# Editing a nanobody against RNA polymerase subunit Rpo5

The target is DNA-directed RNA polymerase subunit Rpo5, and the binder is a 114-residue nanobody. The structures and binding effects described here are computed, and only experiments could confirm them.

Target sequence: MTRLDISRHVLVSTHILLTKEEAEKVMKELGVTPDDLPKITTRDPMVKYLKAKRGDLIKLVRNSPTAGQSVSYRVVV

Starting design: QVQLVETGGGLVQPGGSLRLSCTASGFDGDIEFMTWYRQAPGKQRELVAVIIVGNDKTNYTDSVRGRFTISRDNTKNMVYLQMNSLKPEDTAVYYCNVNGHTSWGQGTQVTVSS

Backbone model:
């Protein structure tokens, strides 16, 4: 993320490390297994920052006034 | 803004069929999975079906397995729910969703008379 990106957008993606209980609830509500979800590696700077470990679920929220809002999930691998 | 528009609901007799459609617009990023939920009066919204976009793997709640089929259009951002052998307990407002997004459309009413 750069300073220019911030000046053109309200927010860049927010990464939220879910607890085991939160992750199980989300996956049940979405009807997915960890294998169904996109992956993010332990090498990713945000995974390191969050101190997330293999198997953890990260929720990504992005808000853009022009492009709209998005939500996605990543499984740490 | 994300907009989810559900269509295709209606009044049908038990044993009948309906095909629901959903369009998603204003979504930023790739759609990775698409879902149908339903909410009957006085109940919480419940999962009905999911399709994983990358490999078209599907999953269903037990009460609809074998009767409902989720699918998507190659043109992206469209998802369908083919509902066969409808029962009175399928009566609900049906909602689509993409990527577990927190915004919801108006839904489409399905009423199975009897």
């Amino acid at each position: 993320m750069t300073r220019l990106d911030i000046s053109r957008h309200v927010l860049v993606s927010t990464h939220i490390l879910l607890t085991k209980e939160e992750a199980e609830k989300v996956m049940k509500e979405l009807g997915v297994t960890p294998d169904d979800l996109p992956k993010i590696t332990t090498r990713d700077p945000m995974v390191k920052y969050l101190k997330a470990k293999r198997g953890d679920l990260i929720k990504l929220v992005r808000n853009s006034p022009t492009a709209g809002q998005s939500v996605s999930y990543r499984v740490v691998v | 803004q994300v907009q989810l528009v559900e269509t295709g609901g209606g009044l049908v007799q038990p044993g009948g069929s309906l095909r629901l459609s959903c369009t998603a617009s204003g979504f930023d990023g790739d759609i990775e999975f698409m879902t149908w939920y339903r909410q009957a009066p006085g109940k919480q919204r419940e999962l009905v079906a999911v399709i994983i976009v990358g490999n078209d793997k599907t999953n269903y709640t037990d009460s609809v397995r074998g009767r409902f089929t989720i699918s998507r259009d190659n043109t992206k951002n469209m998802v369908y729910l083919q509902m066969n052998s409808l029962k009175p307990e399928d009566t609900a407002v049906y909602y689509c969703n993409v990527n577990g997004h927190t915004s919801w459309g108006q839904g489409t009413q399905v009423t199975v008379s009897s």

Numbering is sequential along each chain, not an antibody scheme.

The starting nanobody spans two neighboring patches. On the target's helix-and-loop stretch from E29 to P38 sit framework residues Y37 and L47, CDR1 residues E32 and F33, and CDR2 residues V50, I52 and K57. The target's strands and loop from R62 to R74 meet F27, D28 and E32 of CDR1, along with H101 and T102 of CDR3. Each step edits the running best and is compared with it.

## Step 1: G26D/E32R

In CDR1, G26 grazes target A67 and G68, while E32 packs against target P38 and forms a salt bridge with target R74. The edited nanobody is predicted to bind worse. No reliable pose emerges, but an arginine facing target R74 could bring repulsion.

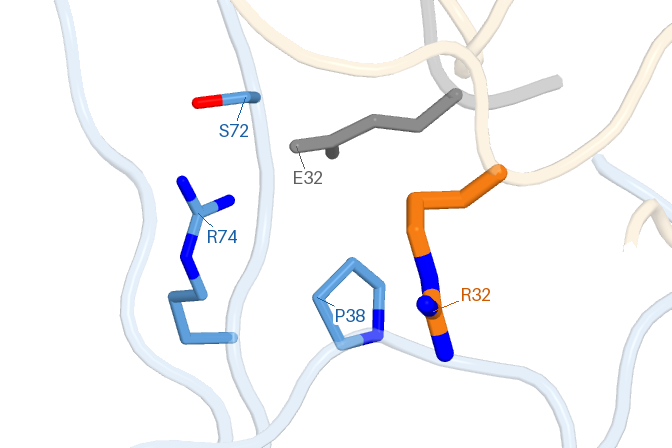
E32R beside target P38, S72 and R74, with the old side chain gray, the new one orange and target residues blue. Throughout, dashed lines are the polar contacts of just the one model drawn; the text counts only contacts that most of the models share.

## Step 2: E32S/K57V

Both edits remove salt-bridge partners: E32 pairs with target R74, and K57 in CDR2 with target D36. Predicted affinity is far lower. The model cannot place the binder confidently, and either lost charge could be responsible.

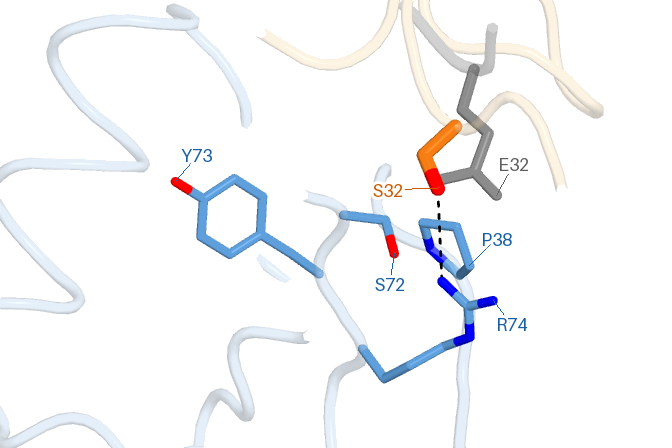
E32S with target P38, S72, Y73 and R74.

## Step 3: F33Y/N99E

F33 rests on target L30 and L37, and N99 in CDR3 lightly brushes target V71, S72 and Y73. The pair is predicted to destabilize the complex severely, leaving no dependable pose. Burying a hydroxyl near leucines, or a carboxylate against the strand, may be costly.

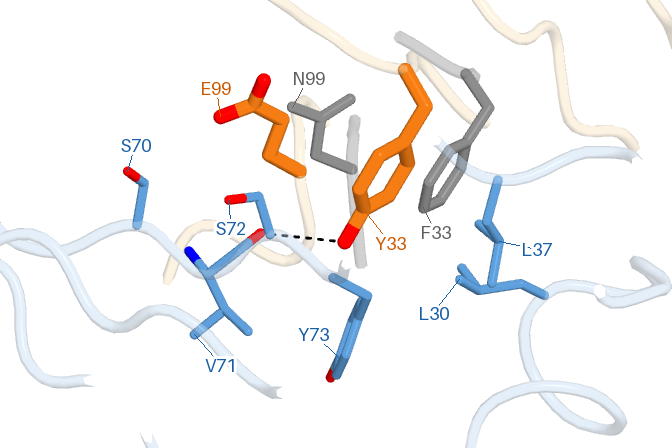
F33Y and N99E with target L30, L37 and S70 through Y73.

## Step 4: F27I/N99I

Isoleucine replaces both F27, which lies against target S70, and N99, at the edge of target V71. The modelled interface deteriorates. With the pose uncertain, contacts cannot explain why, although isoleucine lacks asparagine's hydrogen-bonding amide.

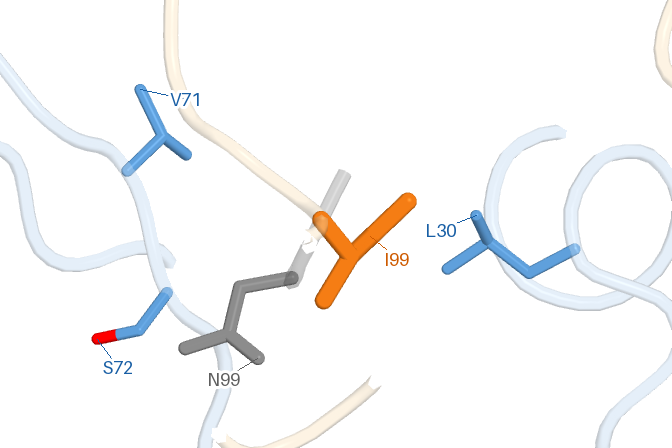
N99I with target L30, V71 and S72.

## Step 5: I52T/N59M

In CDR2, I52 packs against target D36, and N59 just reaches target G31. This combination is predicted to be very harmful and yields no trustworthy pose. Threonine's smaller nonpolar surface may matter, but methionine's role cannot be separated out.

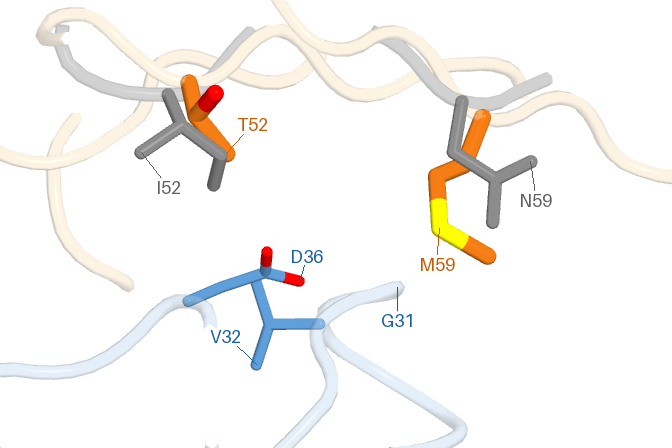
I52T and N59M with target G31, V32 and D36.

## Step 6: F27H/I52L

These edits alter the packing of F27 on target S70 and I52 on target D36. Predicted affinity is about the same, and the running best stays. H27 only skims target A67, while L52 touches target V32 as well as D36. Binder E32 gains a hydrogen bond to target S72, and Y37 loses one to the target E29 backbone, so gains and losses may cancel.

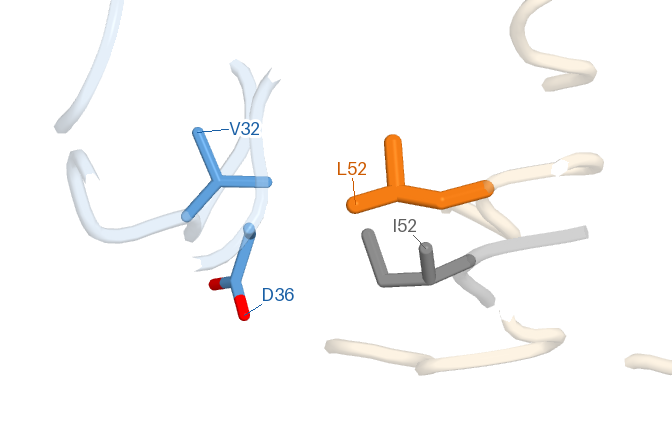
I52L with target V32 and D36.

## Step 7: F27Q/K57H

F27 again contacts target S70, and K57 both packs and pairs its charge with target D36. The edits are predicted to be harmless but no improvement, so neither is kept. In a shifted pose, H57 retains the packing without the salt bridge. New contacts, including I52 on target V32 and N59 on target G31, may compensate.

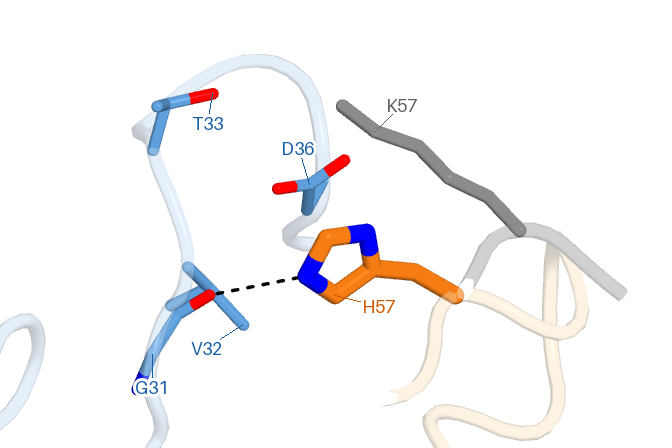
K57H with target G31, V32, T33 and D36.

## Step 8: D28S/G54R

D28 forms a salt bridge with target R62 and leans on target A67, whereas G54 in CDR2 has no consistent contact. Together the edits are predicted to stabilize the complex, and this becomes the running best. S28 sits loosely by target S70, and R54 by target D35. These faint contacts explain little, though a positive charge may suit that acidic stretch.

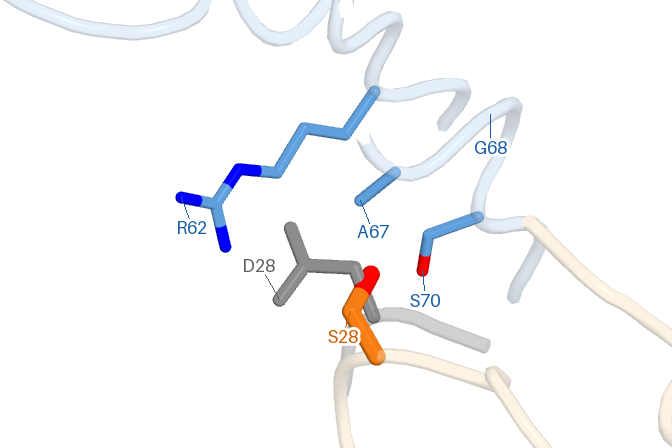
D28S with target R62, A67, G68 and S70.

## Step 9: S28L/R54I

Hydrophobic side chains replace S28 and R54, which graze target S70 and D35 respectively. Predicted affinity is lower. L28 packs along target A67 to Q69 and hydrogen-bonds through its backbone, but I54 makes no lasting contact, and H101 loses its bond to the target Q69 backbone. Those losses may outweigh the added packing.

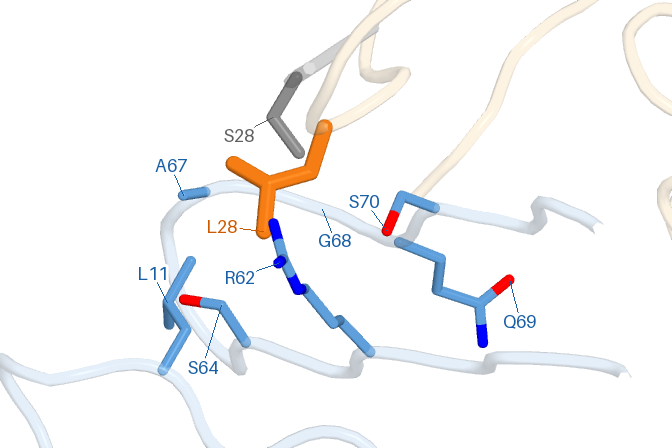
S28L with target L11, R62, S64 and A67 through S70.

## Step 10: E32N/D56G

E32 still engages target P38 and R74, while D56 in CDR2 has no regular partner. The variant is predicted to bind much worse, and its placement is unresolved. Neutralizing position 32 is a plausible cause, though glycine could also loosen CDR2.

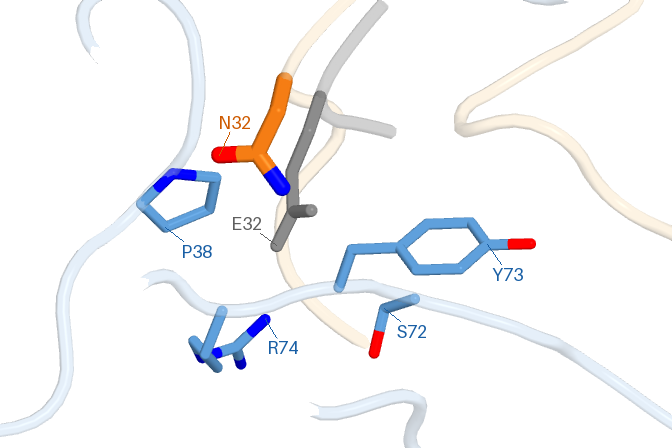
E32N with target P38, S72, Y73 and R74.

## Step 11: F27T/N99D

In the running best, F27 brushes target S70 and V71, and N99 hydrogen-bonds to the target V71 backbone. The modelled interface deteriorates sharply. T27 hardly reaches target A67, and D99 bonds to target V71 through its own backbone. The pose moves, and lost contacts with target E29, L37 and P38 may account for the drop.

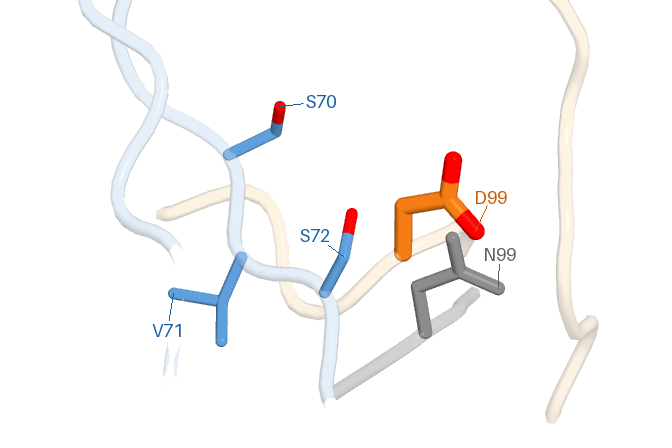
N99D with target S70, V71 and S72.

## Step 12: S28D/D30A

S28, lightly touching target S70, reverts to aspartate, and D30, a CDR1 residue with no stable contact, becomes alanine. The pair is predicted to be harmful. D28 packs on target A67 without regaining its salt bridge, and A30 stays unengaged. The cost may come from K57 losing its packing on target D36 and T102 its bond to target Q69.

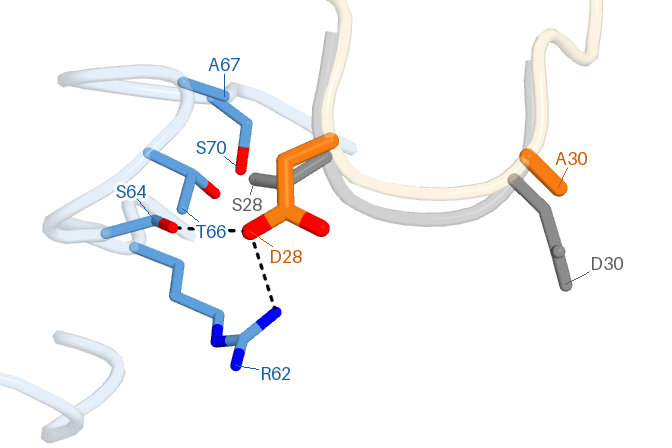
S28D and D30A with target R62, S64, T66, A67 and S70.

## Step 13: E32D

This single edit shortens the acidic side chain that touches target P38 and pairs with target R74. Predicted affinity is higher, so D32 joins S28 and R54 in the running best. D32 keeps the proline contact but drops the salt bridge, while R54 gains a hydrogen bond to the target D35 backbone. The shorter side chain may let the binder settle more comfortably while retaining negative charge near target R74.

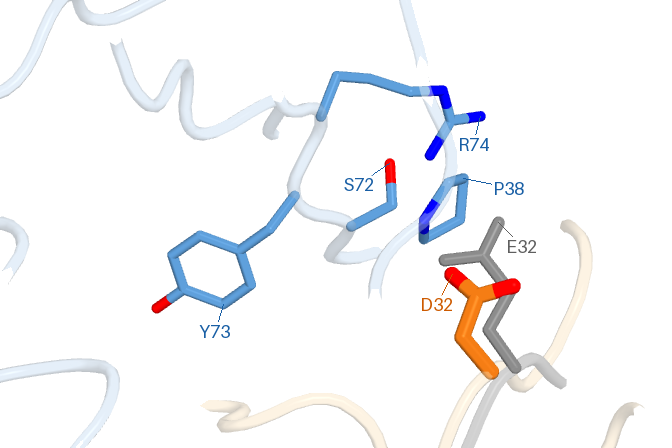
E32D with target P38, S72, Y73 and R74.

## Step 14: S28D/I52L

S28 now makes several hydrogen bonds along target A67 to S70, and I52 rests on target D36. These edits are predicted to destabilize the complex greatly. D28 trades those bonds for a salt bridge and backbone bond with target R62, and L52 adds contact with target V32. Elsewhere, F33 loses target V32 and L37, Y37 loses its bond to target E29, and R54 approaches the like-charged target K39. The salt bridge seems too little to repay this disruption.

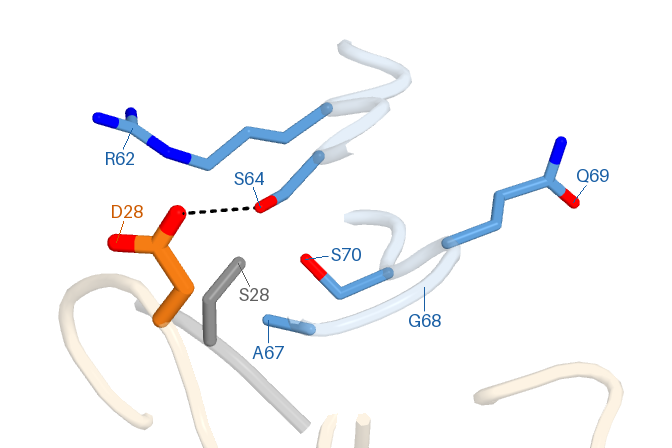
S28D with target R62, S64 and A67 through S70.

## Step 15: N99H/H101L

Both CDR3 residues pack on target V71, with N99 hydrogen-bonding to its backbone and H101 to target Q69. Binding is predicted to be far worse. No credible pose results, perhaps because leucine cannot supply a side-chain hydrogen bond and histidine fits poorly at 99.

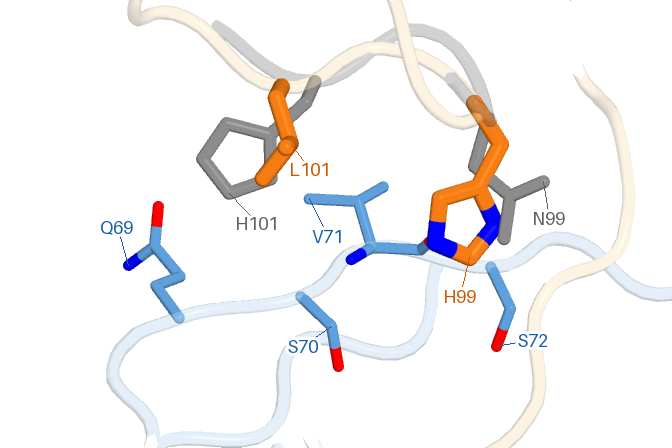
N99H and H101L with target Q69, S70, V71 and S72.

## Step 16: F27Y/F33V

F27 lies on target S70 and V71, and F33 contacts target L30, V32, L37 and Y73. The modelled interface improves, and both edits are kept. Y27 still packs on target S70 and adds a hydrogen bond to the target V71 backbone, while V33 touches only target V32. The new bond or reduced crowding could help, but neither edit is tested alone.

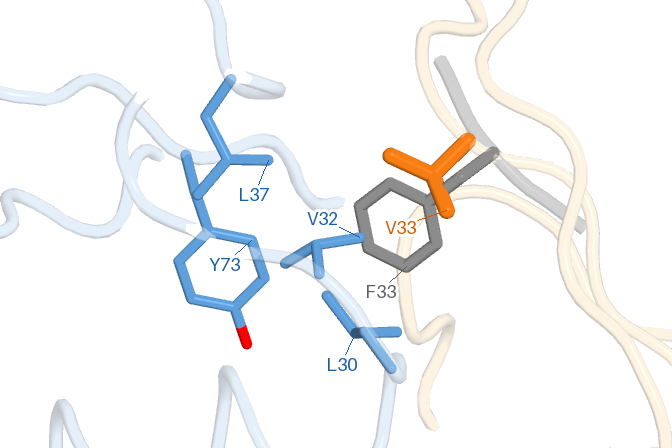
F33V with target L30, V32, L37 and Y73.

## The final design

The overall best carries F27Y/D28S/E32D/F33V/G54R. It has a confidently modelled interface and is predicted to bind far better than the start.

Final sequence: QVQLVETGGGLVQPGGSLRLSCTASGYSGDIDVMTWYRQAPGKQRELVAVIIVRNDKTNYTDSVRGRFTISRDNTKNMVYLQMNSLKPEDTAVYYCNVNGHTSWGQGTQVTVSS

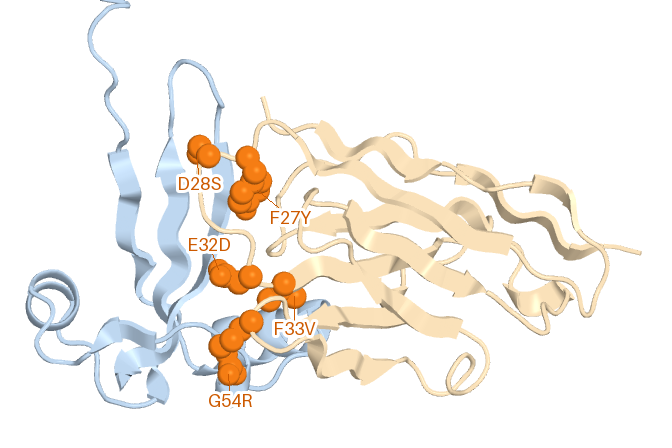
The final complex, with the target pale blue, the binder pale orange and side chains that differ from the start as orange spheres.

## What this target wants

Along the target's strands, the predictions favor hydrogen bonding: tyrosine at binder position 27 and asparagine at 99 for the V71 backbone, and a small serine at 28 for S70 and R62. Binder Q1 adds backbone bonds to target T66 and A67.

On the other patch, they favor nonpolar V33, L47, V50 and I52 against target V32, L30, G31 and D36 respectively, with Y37 bonding to the target E29 backbone. Aspartate suits position 32 beside target P38, and basic R54 and K57 suit target D35 and D36.

The predictions argue against removing the acid at 32, replacing N99, or restoring aspartate at 28, although each warning rests on paired edits. Salt bridges alone are a poor guide, since the final design gives up two of the original three.